Computational redesign of a minibinder against the bacterial S23 ribosomal protein

The target is the S23 ribosomal protein from Bacteria, and the chain shown may be only one domain of it: MAQDLDIWKDARSLCRVVFAVTSKGLFCRDYRFKDQIRASSGSIMDNIAEGFERGGNKEFIQFLAIAEGPCGETRSQAYRAFDFKYIKQEDLREILDRTMSLSKRISGFISYLKKSTYKGSKYANPKP
The binder is a 94-residue minibinder, which began as: DPDGPMSPRVIPVMRAFMKIVSAIARQDPSAERAFRVFVRYARELSPAEARQALRRVERARRENPFVQEAVEEHPEEMRRALDEFEAILREVIQ

Predicted structure:
């Protein structure tokens, strides 16, 4: 419960950064590209939330693993936005740091859930 | 799972539901698109499937930590969304 909410809130925080940088300057007028990066970063939150709602650890692990893909997509898009001069180096660094941190936290939570699932623990959120 | 296994046609409804919660939490206008997806799939449910979806929405409103966080941060928008989800599902049940 605490880890799942923390990861979801980290993904929300990344989405807010992405929304902020895509809402100003030339980026906000590139409608197709801003929609792409907003969708990629939003997919991280969406997969975490859908996985939790499915109600089983096995499904949650699957959706958490799926969420790692959008982390990479967001990172690639941030480099492209930087190359297009849509964002500054500080914005690029922040998005890179946030997506890397999020990937590590997702992987750690997957490992935690696998231990709980394979040791005969009950459904998701078995934290003491 | 206190609600039992999720029927295949309920899955996209609950996917859309959680997408809307997440979009509101990040203040993304994509919430409107996800809502239209919710309505489309919800109206295709049988009454029994809609009762299952309604139970899941009502439980999520009480207990789901992601829903609770979104309600805490955006109480009016979340209240309207949750009331509308329940109203649509109740229409399908009848």
């Amino acid at each position: 419960m605490a880890q799942d909410l923390d990861i979801w809130k980290d993904a929300r925080s990344l989405c807010r950064v992405v929304f902020a940088v895509t809402s100003k300057g030339l980026f906000c007028r590139d409608y197709r590209f801003k929609d792409q990066i907003r969708a990629s970063s939003g997919s991280i939150m969406d997969n975490i939330a859908e996985g939790f709602e499915r109600g089983g650890n096995k499904e949650f692990i699957q959706f958490l693993a799926i969420a790692e893909g959008p982390c990479g997509e967001t990172r690639s898009q941030a480099y492209r936005a930087f190359d297009f001069k849509y964002i500054k180096q500080e914005d690029l660094r922040e998005i890179l740091d946030r997506t890397m941190s999020l990937s590590k936290r997702i992987s750690g939570f997957i490992s935690y859930l696998k231990k709980s699932t394979y040791k005969g623990s009950k459904y998701a959120n078995p934290k003491p | 799972d206190p609600d039992g296994p999720m029927s295949p046609r309920v899955i996209p409804v609950m996917r859309a539901f959680m997408k809307i919660v997440s979009a509101i939490a990040r203040q993304d206008p994509s919430a409107e698109r996800a809502f239209r997806v919710f309505v489309r799939y919800a109206r295709e449910l049988s009454p029994a499937e809609a009762r299952q979806a309604l139970r899941r929405v009502e439980r999520a409103r009480r207990e789901n930590p992601f829903v609770q966080e979104a309600v805490e941060e955006h109480p009016e928008e979340m209240r309207r969304a949750l009331d509308e989800f329940e109203a649509i599902l109740r229409e399908v049940i009848q």

The site lies on helices of the target and mixes three kinds of surface. Leu5, Trp8, Phe19, Met45, Ile48, Ala49 and Phe52 supply hydrophobic area, Asp46, Glu50 and Glu53 supply negative charge, and Lys9, Arg12, Arg16 and Arg54 supply positive charge. The starting binder covered it mainly with its helix 1 and helix 4. On helix 1, Met18 lay against the target's Ala49 and Glu53, Arg15 paired with Glu50, and Arg26 paired with Asp46. On helix 4, Phe66 sat among the target's Asp4, Leu5, Trp8, Ile48, Ala49 and Phe52, while Glu69 paired with Lys9 and Arg12. Between them, Arg56 on helix 3 paired with Glu53. All the structures and outcomes described here were computed; none was measured in a laboratory.

The first variant was E63T, on the binder's helix 3. It was expected to improve binding, by a plain margin, and it became the working design. Neither the old glutamate nor the new threonine held a steady contact with the target, so the contacts do not explain the gain. The change removed a negative charge, but whether that mattered cannot be read from the model.

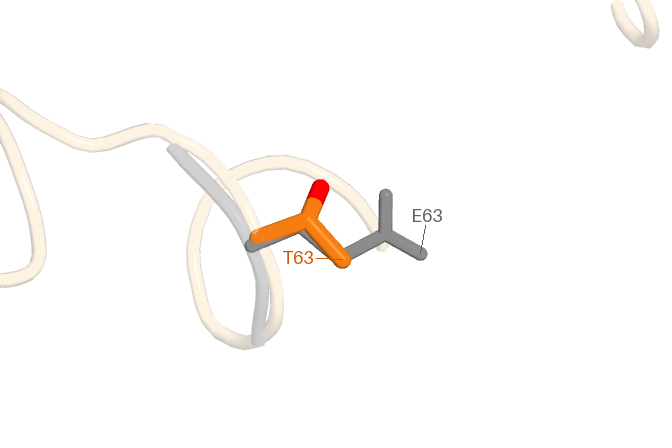
Close-up of E63T, with the old side chain in gray and the new one in orange; target residues would be blue, but none is close enough to be drawn. Here and below, any dashes link polar atoms that lie close in one sampled model; the text counts only contacts that most of the models share.

Next came Q68R, on helix 4 of the binder. The modeled complex suggested that this change, versus the working design, left binding to the target about the same, so it was not carried forward. Residue 68 had no steady target contact as glutamine and found none as arginine. A hydrogen bond from the binder's Asn64 to the target's Glu53 disappeared, apparently at little cost.

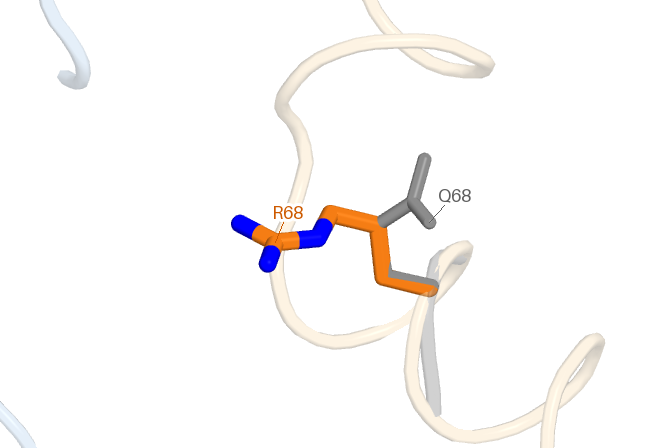
Close-up of Q68R; no target residue is close enough to be drawn.

The variant R15S/R56Y/F66W/E73Q changed helices 1, 3 and 4 together. Relative to the working design, its predicted binding deteriorated by a large margin, and the working design stayed as it was. Before the changes, Arg15 paired with the target's Glu50, Arg56 with Glu53, and Glu73 with Arg12 and Arg16, while Phe66 filled its hydrophobic patch. The model gave no reliable placement for the variant, so its new contacts are unknown. A likely contributor is that serine, tyrosine and glutamine carry no charge to replace those pairings, though the effect of F66W cannot be separated out.

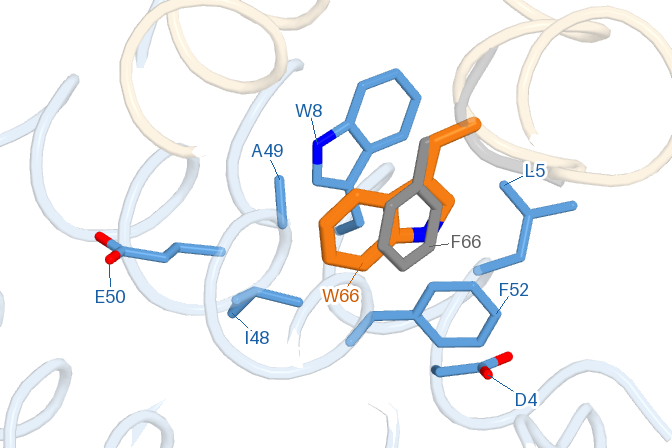
Close-up of F66W, with the variant laid onto the earlier design's pose, near the target's Asp4, Leu5, Trp8, Ile48, Ala49, Glu50 and Phe52.

M6F/R26D/P65E/F66A followed, touching the N-terminal loop, helix 1 and the start of helix 4. Its interface was predicted to be far worse than that of the working design, which was kept. Met6 had rested on the target's Arg54, Pro65 on Phe52, and Phe66 on its usual patch, while Arg26 had paired with Asp46 and lain against Cys15 and Met45. Again the variant could not be placed with confidence. R26D probably hurt, since it set a negative charge where a positive one had faced the target's aspartate, but four changes were made at once.

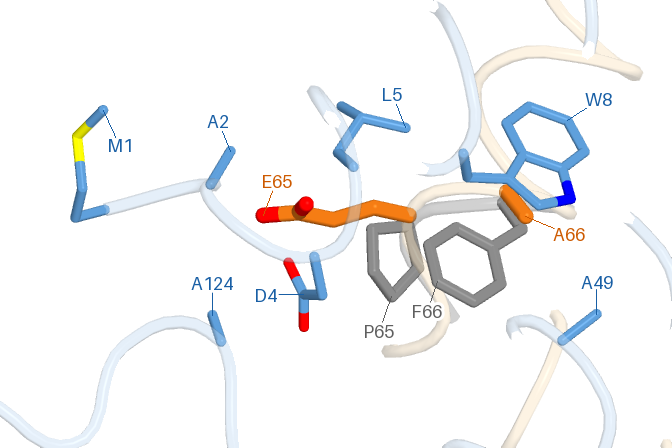
Close-up of F66A and P65E, with the variant laid onto the earlier design's pose, near the target's Met1, Ala2, Asp4, Leu5, Trp8, Ala49 and Ala124.

In I11F/K19I/P29L/F66H, two changes fell on helix 1, one on helix 2 and one on helix 4. Together they were predicted to weaken binding to the target severely, and none was kept. Ile11 had lain against the target's Arg54, Lys19 against Asp46, Pro29 against Phe19, and Phe66 against the patch around Trp8. No dependable pose emerged to show what the new residues did. One plausible factor is that histidine is more polar than phenylalanine and so suits a largely hydrophobic patch less well.

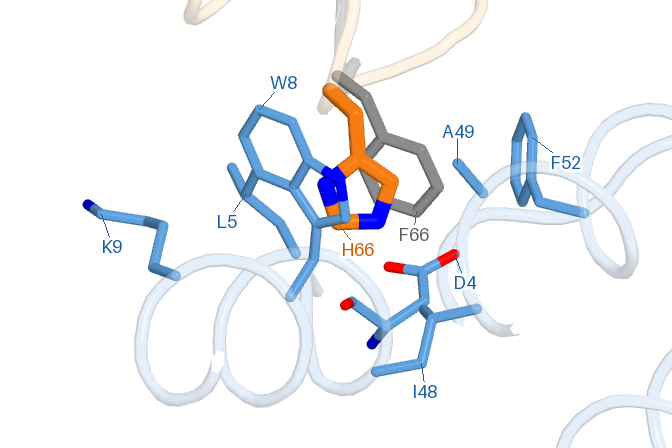
Close-up of F66H, with the variant laid onto the earlier design's pose, near the target's Asp4, Leu5, Trp8, Lys9, Ile48, Ala49 and Phe52.

I11K/I20T/H74Q/F85A combined two changes on helix 1 with one in a loop and one on helix 5. The set was expected to improve binding, again by a plain margin, and all four changes entered the working design. Lys11 still lay against the target's Arg54, now with two like charges close together, which would not by itself be expected to help. Residues 20 and 85 had no steady target contact before or after, and residue 74 lost only a marginal touch on Arg16. Elsewhere, the binder's Arg56 gained a hydrogen bond to the backbone of Glu53 and Pro65 reached Leu5, while Asn64 lost its hydrogen bond to Glu53 and the backbone of Ala25 lost one to Arg16. These mixed shifts do not settle the cause, and no single change can take the credit.

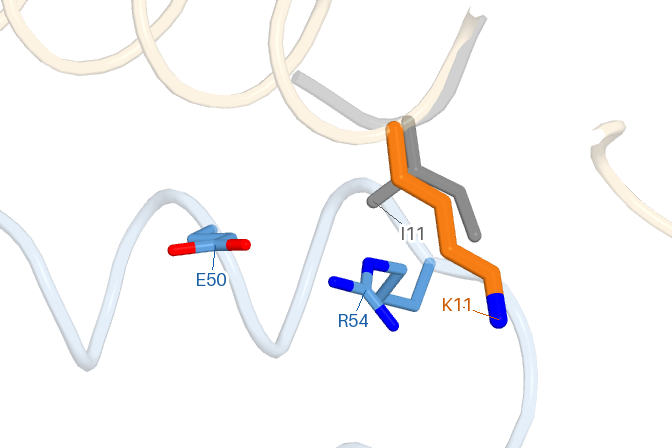
Close-up of I11K, near the target's Glu50 and Arg54.

V37A was a single change on helix 2. The modeled complex suggested that it did not appreciably change binding to the target, and the working design kept its valine. Residue 37 had no steady contact with the target in either form, which fits the flat result.

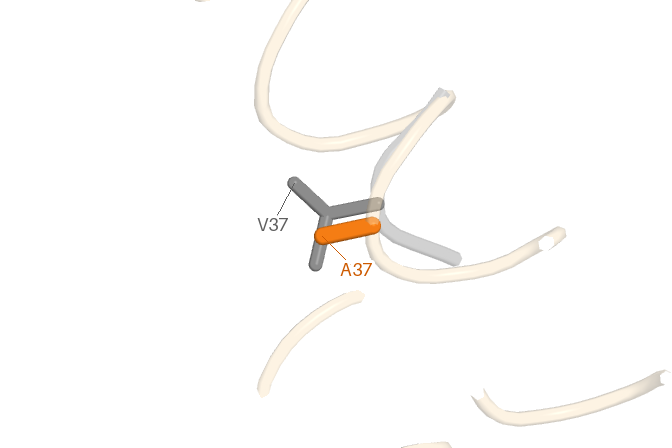
Close-up of V37A; no target residue is close enough to be drawn.

K11L/P29S/N64S/F66Y returned to positions at the interface. Relative to the working design, predicted binding deteriorated greatly, and the changes were dropped. Lys11 had lain against the target's Arg54, Pro29 against Phe19, Asn64 against Phe52, and Phe66 against its hydrophobic patch. The model could not seat this variant reliably. Tyrosine keeps the aromatic ring at 66 but adds a polar hydroxyl, which may be unwelcome there; the other three changes may have contributed as much.

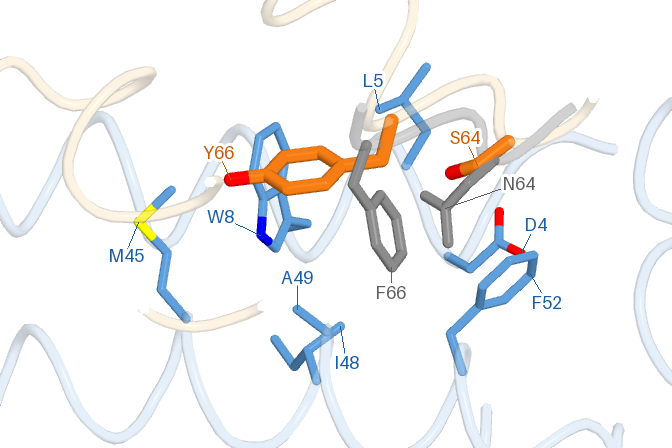
Close-up of F66Y and N64S, with the variant laid onto the earlier design's pose, near the target's Asp4, Leu5, Trp8, Met45, Ile48, Ala49 and Phe52.

M18Y changed one residue in the middle of helix 1. Its interface was likely far worse than that of the working design, which kept Met18. Here the loss belongs to a single change. Tyr18 still lay against the target's Ala49 and Glu53 and even gained a hydrogen bond to Glu53, and new salt bridges joined the binder's Lys19 to Asp46 and Glu73 to Arg16. Against that, Met6 came away from Arg54, Arg56 lost its hydrogen bond to the backbone of Glu53, and Phe66 no longer reached Ile48. A plausible reading is that the bulkier, more rigid tyrosine fitted poorly where a flexible methionine had been and disturbed its surroundings.

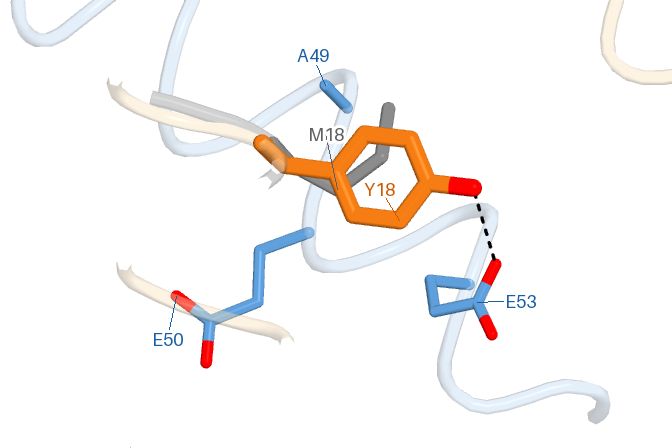
Close-up of M18Y, near the target's Ala49, Glu50 and Glu53.

M18F/Y41R/L45A/T63N put another aromatic residue at position 18, alongside changes on helix 2, in a loop and on helix 3. The combination was predicted to weaken binding to the target by a large margin, and it was not carried forward. Phe18 held the same target neighbors as Met18, Ala49 and Glu53. Residues 41 and 45 had no steady target contact before or after, and Asn63 only grazed the target's Pro128. Met14 lost its contact with Glu53, Pro65 its contact with Leu5, and Arg56 its hydrogen bond to the backbone of Glu53. The result is consistent with a rigid ring fitting badly at 18, but the companion changes leave that unproven.

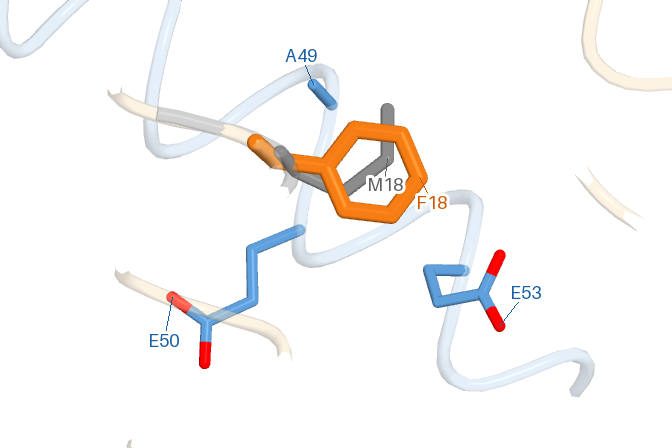
Close-up of M18F, near the target's Ala49, Glu50 and Glu53.

R55A removed a long, charged side chain from helix 3. It was expected to leave binding about as it was, and Arg55 stayed in the working design. The residue had no steady target contact as arginine or as alanine, so little was at stake at the interface. Met18 did pick up a contact with the target's Glu50, with no clear benefit.

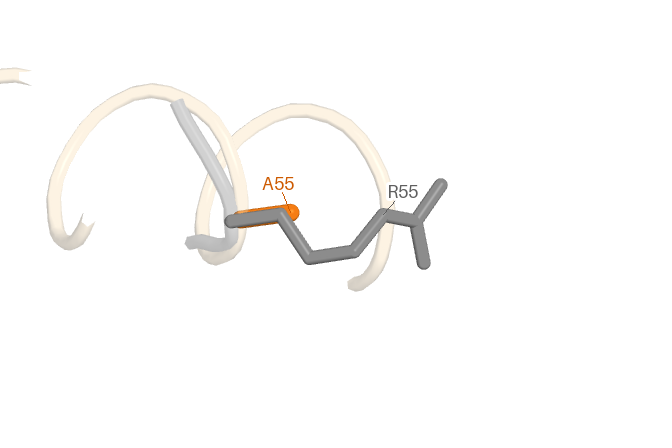
Close-up of R55A; no target residue is close enough to be drawn.

V37A/Y41N/R55A/Q68R gathered four changes on helices 2, 3 and 4, all at positions without steady target contact. The modeled complex suggested that the set, versus the working design, tightened binding plainly, and all four were adopted. V37A, R55A and Q68R had each looked neutral alone, Q68R in an earlier background. Y41N had not been tested by itself, so the gain could come from it or from the combination. The contacts offer no explanation: none of the new residues gained a steady one, and Pro65 lost its contact with the target's Leu5.

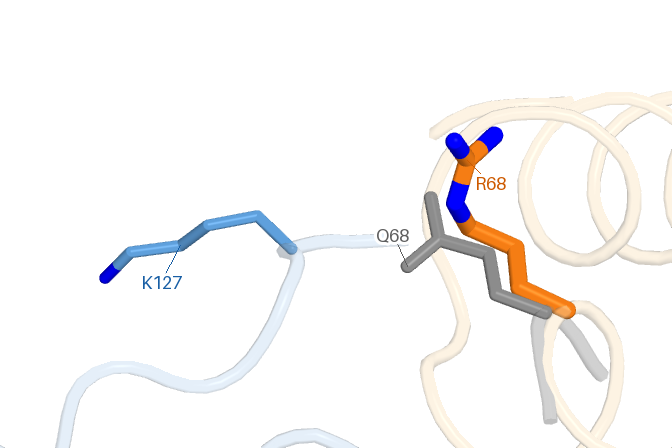
Close-up of Q68R, near the target's Lys127.

M6L/M18F/S22A/A31Y changed the N-terminal loop, helix 1 and helix 2. Relative to the working design, predicted binding deteriorated by a large margin, and the changes were left out. Leu6 made only a marginal contact with the target's Arg54, where Met6 had rested firmly. Phe18 kept its neighbors Ala49, Glu50 and Glu53, and residue 31 had no steady target contact in either form. Ser22 had made a hydrogen bond to the target's Trp8. Alanine kept the contact with Met45 but has no hydroxyl to make that bond, which may account for part of the loss. Arg56 also lost its salt bridge with Glu53, though Arg59 formed one with the same residue.

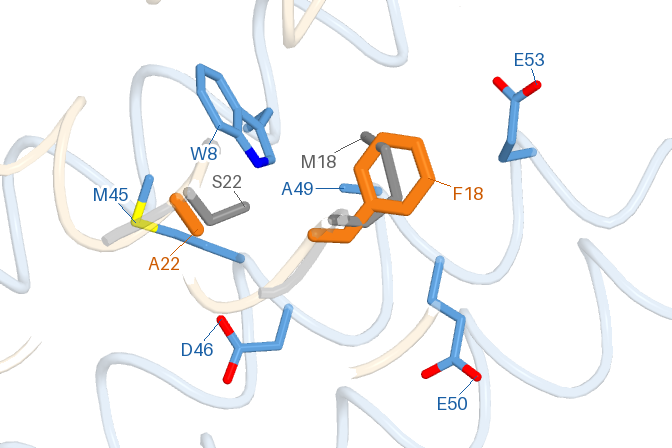
Close-up of M18F and S22A, near the target's Trp8, Met45, Asp46, Ala49, Glu50 and Glu53.

D3I/S22G/A25R/N64K spanned both loops and helix 1. Its interface was predicted to be far worse than that of the working design, which remained in place. Residue 3 had no steady target contact, but Ser22 had bonded to the target's Trp8 and lain against Met45, Ala25 had sat against Trp8, and Asn64 against Phe52. The variant had no dependable pose. Arginine is far larger than alanine and charged, so crowding beside Trp8 is one possible cause among four changes.

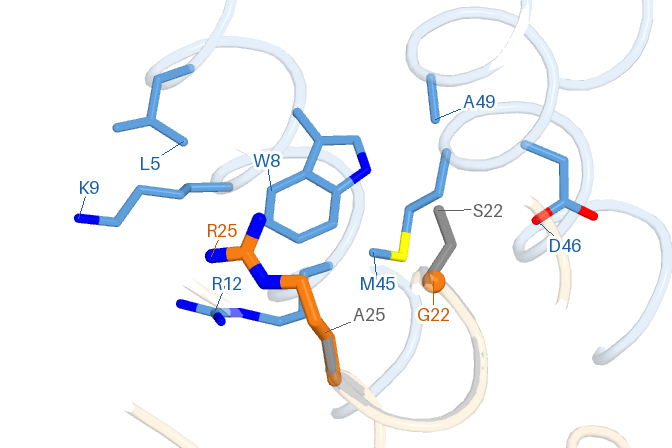
Close-up of S22G and A25R, with the variant laid onto the earlier design's pose, near the target's Leu5, Trp8, Lys9, Arg12, Met45, Asp46 and Ala49.

R15K/M18I/A25W/T63M placed three changes on helix 1 and one on helix 3. Together they were predicted to weaken binding to the target severely, and they were discarded. Lys15 still lay against the target's Glu50, but without the salt bridge Arg15 had made. Ile18 kept Met18's neighbors, and residue 63 stayed clear of the target. Trp25 spread over Trp8, Lys9, Arg12 and Met45, and its backbone made a hydrogen bond to Arg12. Yet Ser22 gave up its bond to Trp8 for one to Asp46, and Glu69 left Trp8. The large tryptophan may have pushed neighboring contacts out of place, so its own wider contact brought no predicted advantage.

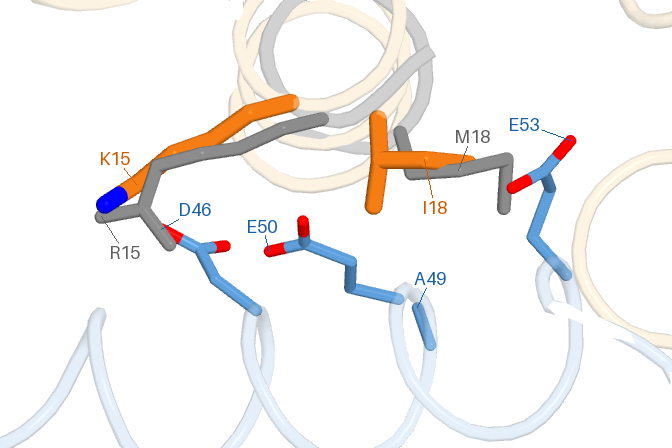
Close-up of M18I and R15K, near the target's Asp46, Ala49, Glu50 and Glu53.

R59K swapped one positive residue for another on helix 3. It was expected to leave binding much the same, and Arg59 was retained. Neither side chain had a steady contact with the target, and the charge was unchanged, so a flat result is unsurprising.

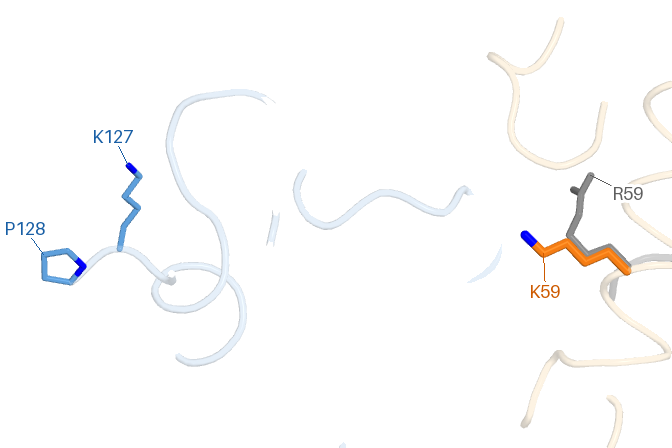
Close-up of R59K, near the target's Lys127 and Pro128.

R15G/K19Y/Q27Y/P29L changed helix 1, the loop after it and the start of helix 2. The modeled complex suggested that the set, versus the working design, loosened binding to the target greatly, and none of it was kept. Gly15 barely met the target's Glu50, and Leu29 lost the contact Pro29 had made with Phe19. Tyr19 lay against Asp46 and Glu50 and made a hydrogen bond to Asn47, while Tyr27 lost a marginal touch on Arg16. Lys11 gained a salt bridge with the target's Glu59, but Arg56 lost its hydrogen bond to the backbone of Glu53. Glycine has no side chain to carry the charge that had faced Glu50, a likely part of the loss.

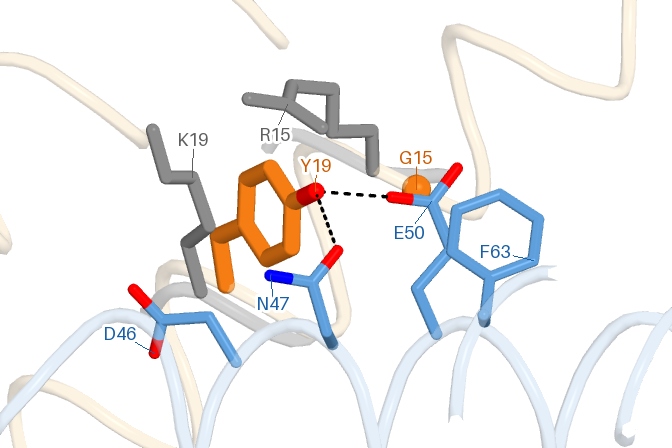
Close-up of K19Y and R15G, near the target's Asp46, Asn47, Glu50 and Phe63.

The best design overall was therefore the one set by V37A/Y41N/R55A/Q68R, which also carried E63T and I11K/I20T/H74Q/F85A. It was predicted to bind far better than the starting design: DPDGPMSPRVKPVMRAFMKTVSAIARQDPSAERAFRAFVRNARELSPAEARQALARVERARRTNPFVREAVEEQPEEMRRALDEAEAILREVIQ

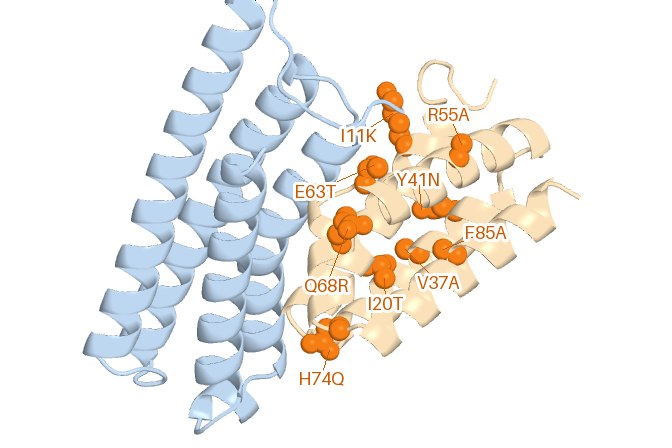
The whole final complex, with the target in pale blue, the binder in pale orange, and the side chains that differ from the start shown as orange spheres.

What the predictions favor is a binder that keeps its contact surface and is adjusted around it. Position 18 gives the clearest lesson. It wants a flexible, hydrophobic methionine against the target's Ala49, Glu50 and Glu53: tyrosine alone was predicted to be very damaging, and phenylalanine and isoleucine appeared only in losing sets. At position 66, phenylalanine suits the patch formed by Leu5, Trp8, Ile48, Ala49 and Phe52. Tryptophan, tyrosine, histidine and alanine all came with large predicted losses, though never alone.

The target's acidic residues call for positive side chains: arginine at 15 for Glu50, arginine at 26 for Asp46, arginine at 56 for Glu53, and lysine at 19 near Asp46. Even lysine at 15 lost the salt bridge, in a set that fared badly. Glutamate at 69 answers the target's Lys9 and Arg12, though it was never varied. Beside Trp8, the predictions favor serine at 22 and a small alanine at 25, and proline at 29 against Phe19. Support for these positions comes only from combined changes, so each is a reasonable default rather than an isolated effect.

Away from the contacts there is more freedom. Changes at 37, 55, 59 and 68 were neutral one at a time, while E63T helped alone for reasons the contacts do not show. Lysine at 11 arrived in a favorable set despite sitting near the target's Arg54, so its own value is uncertain. The things to avoid are reversed or missing charge opposite the acidic residues, bulk at 25, and an aromatic ring at 18. A new hydrogen bond or a wider contact is not enough by itself: M18Y gained bonds and was still predicted to bind far worse.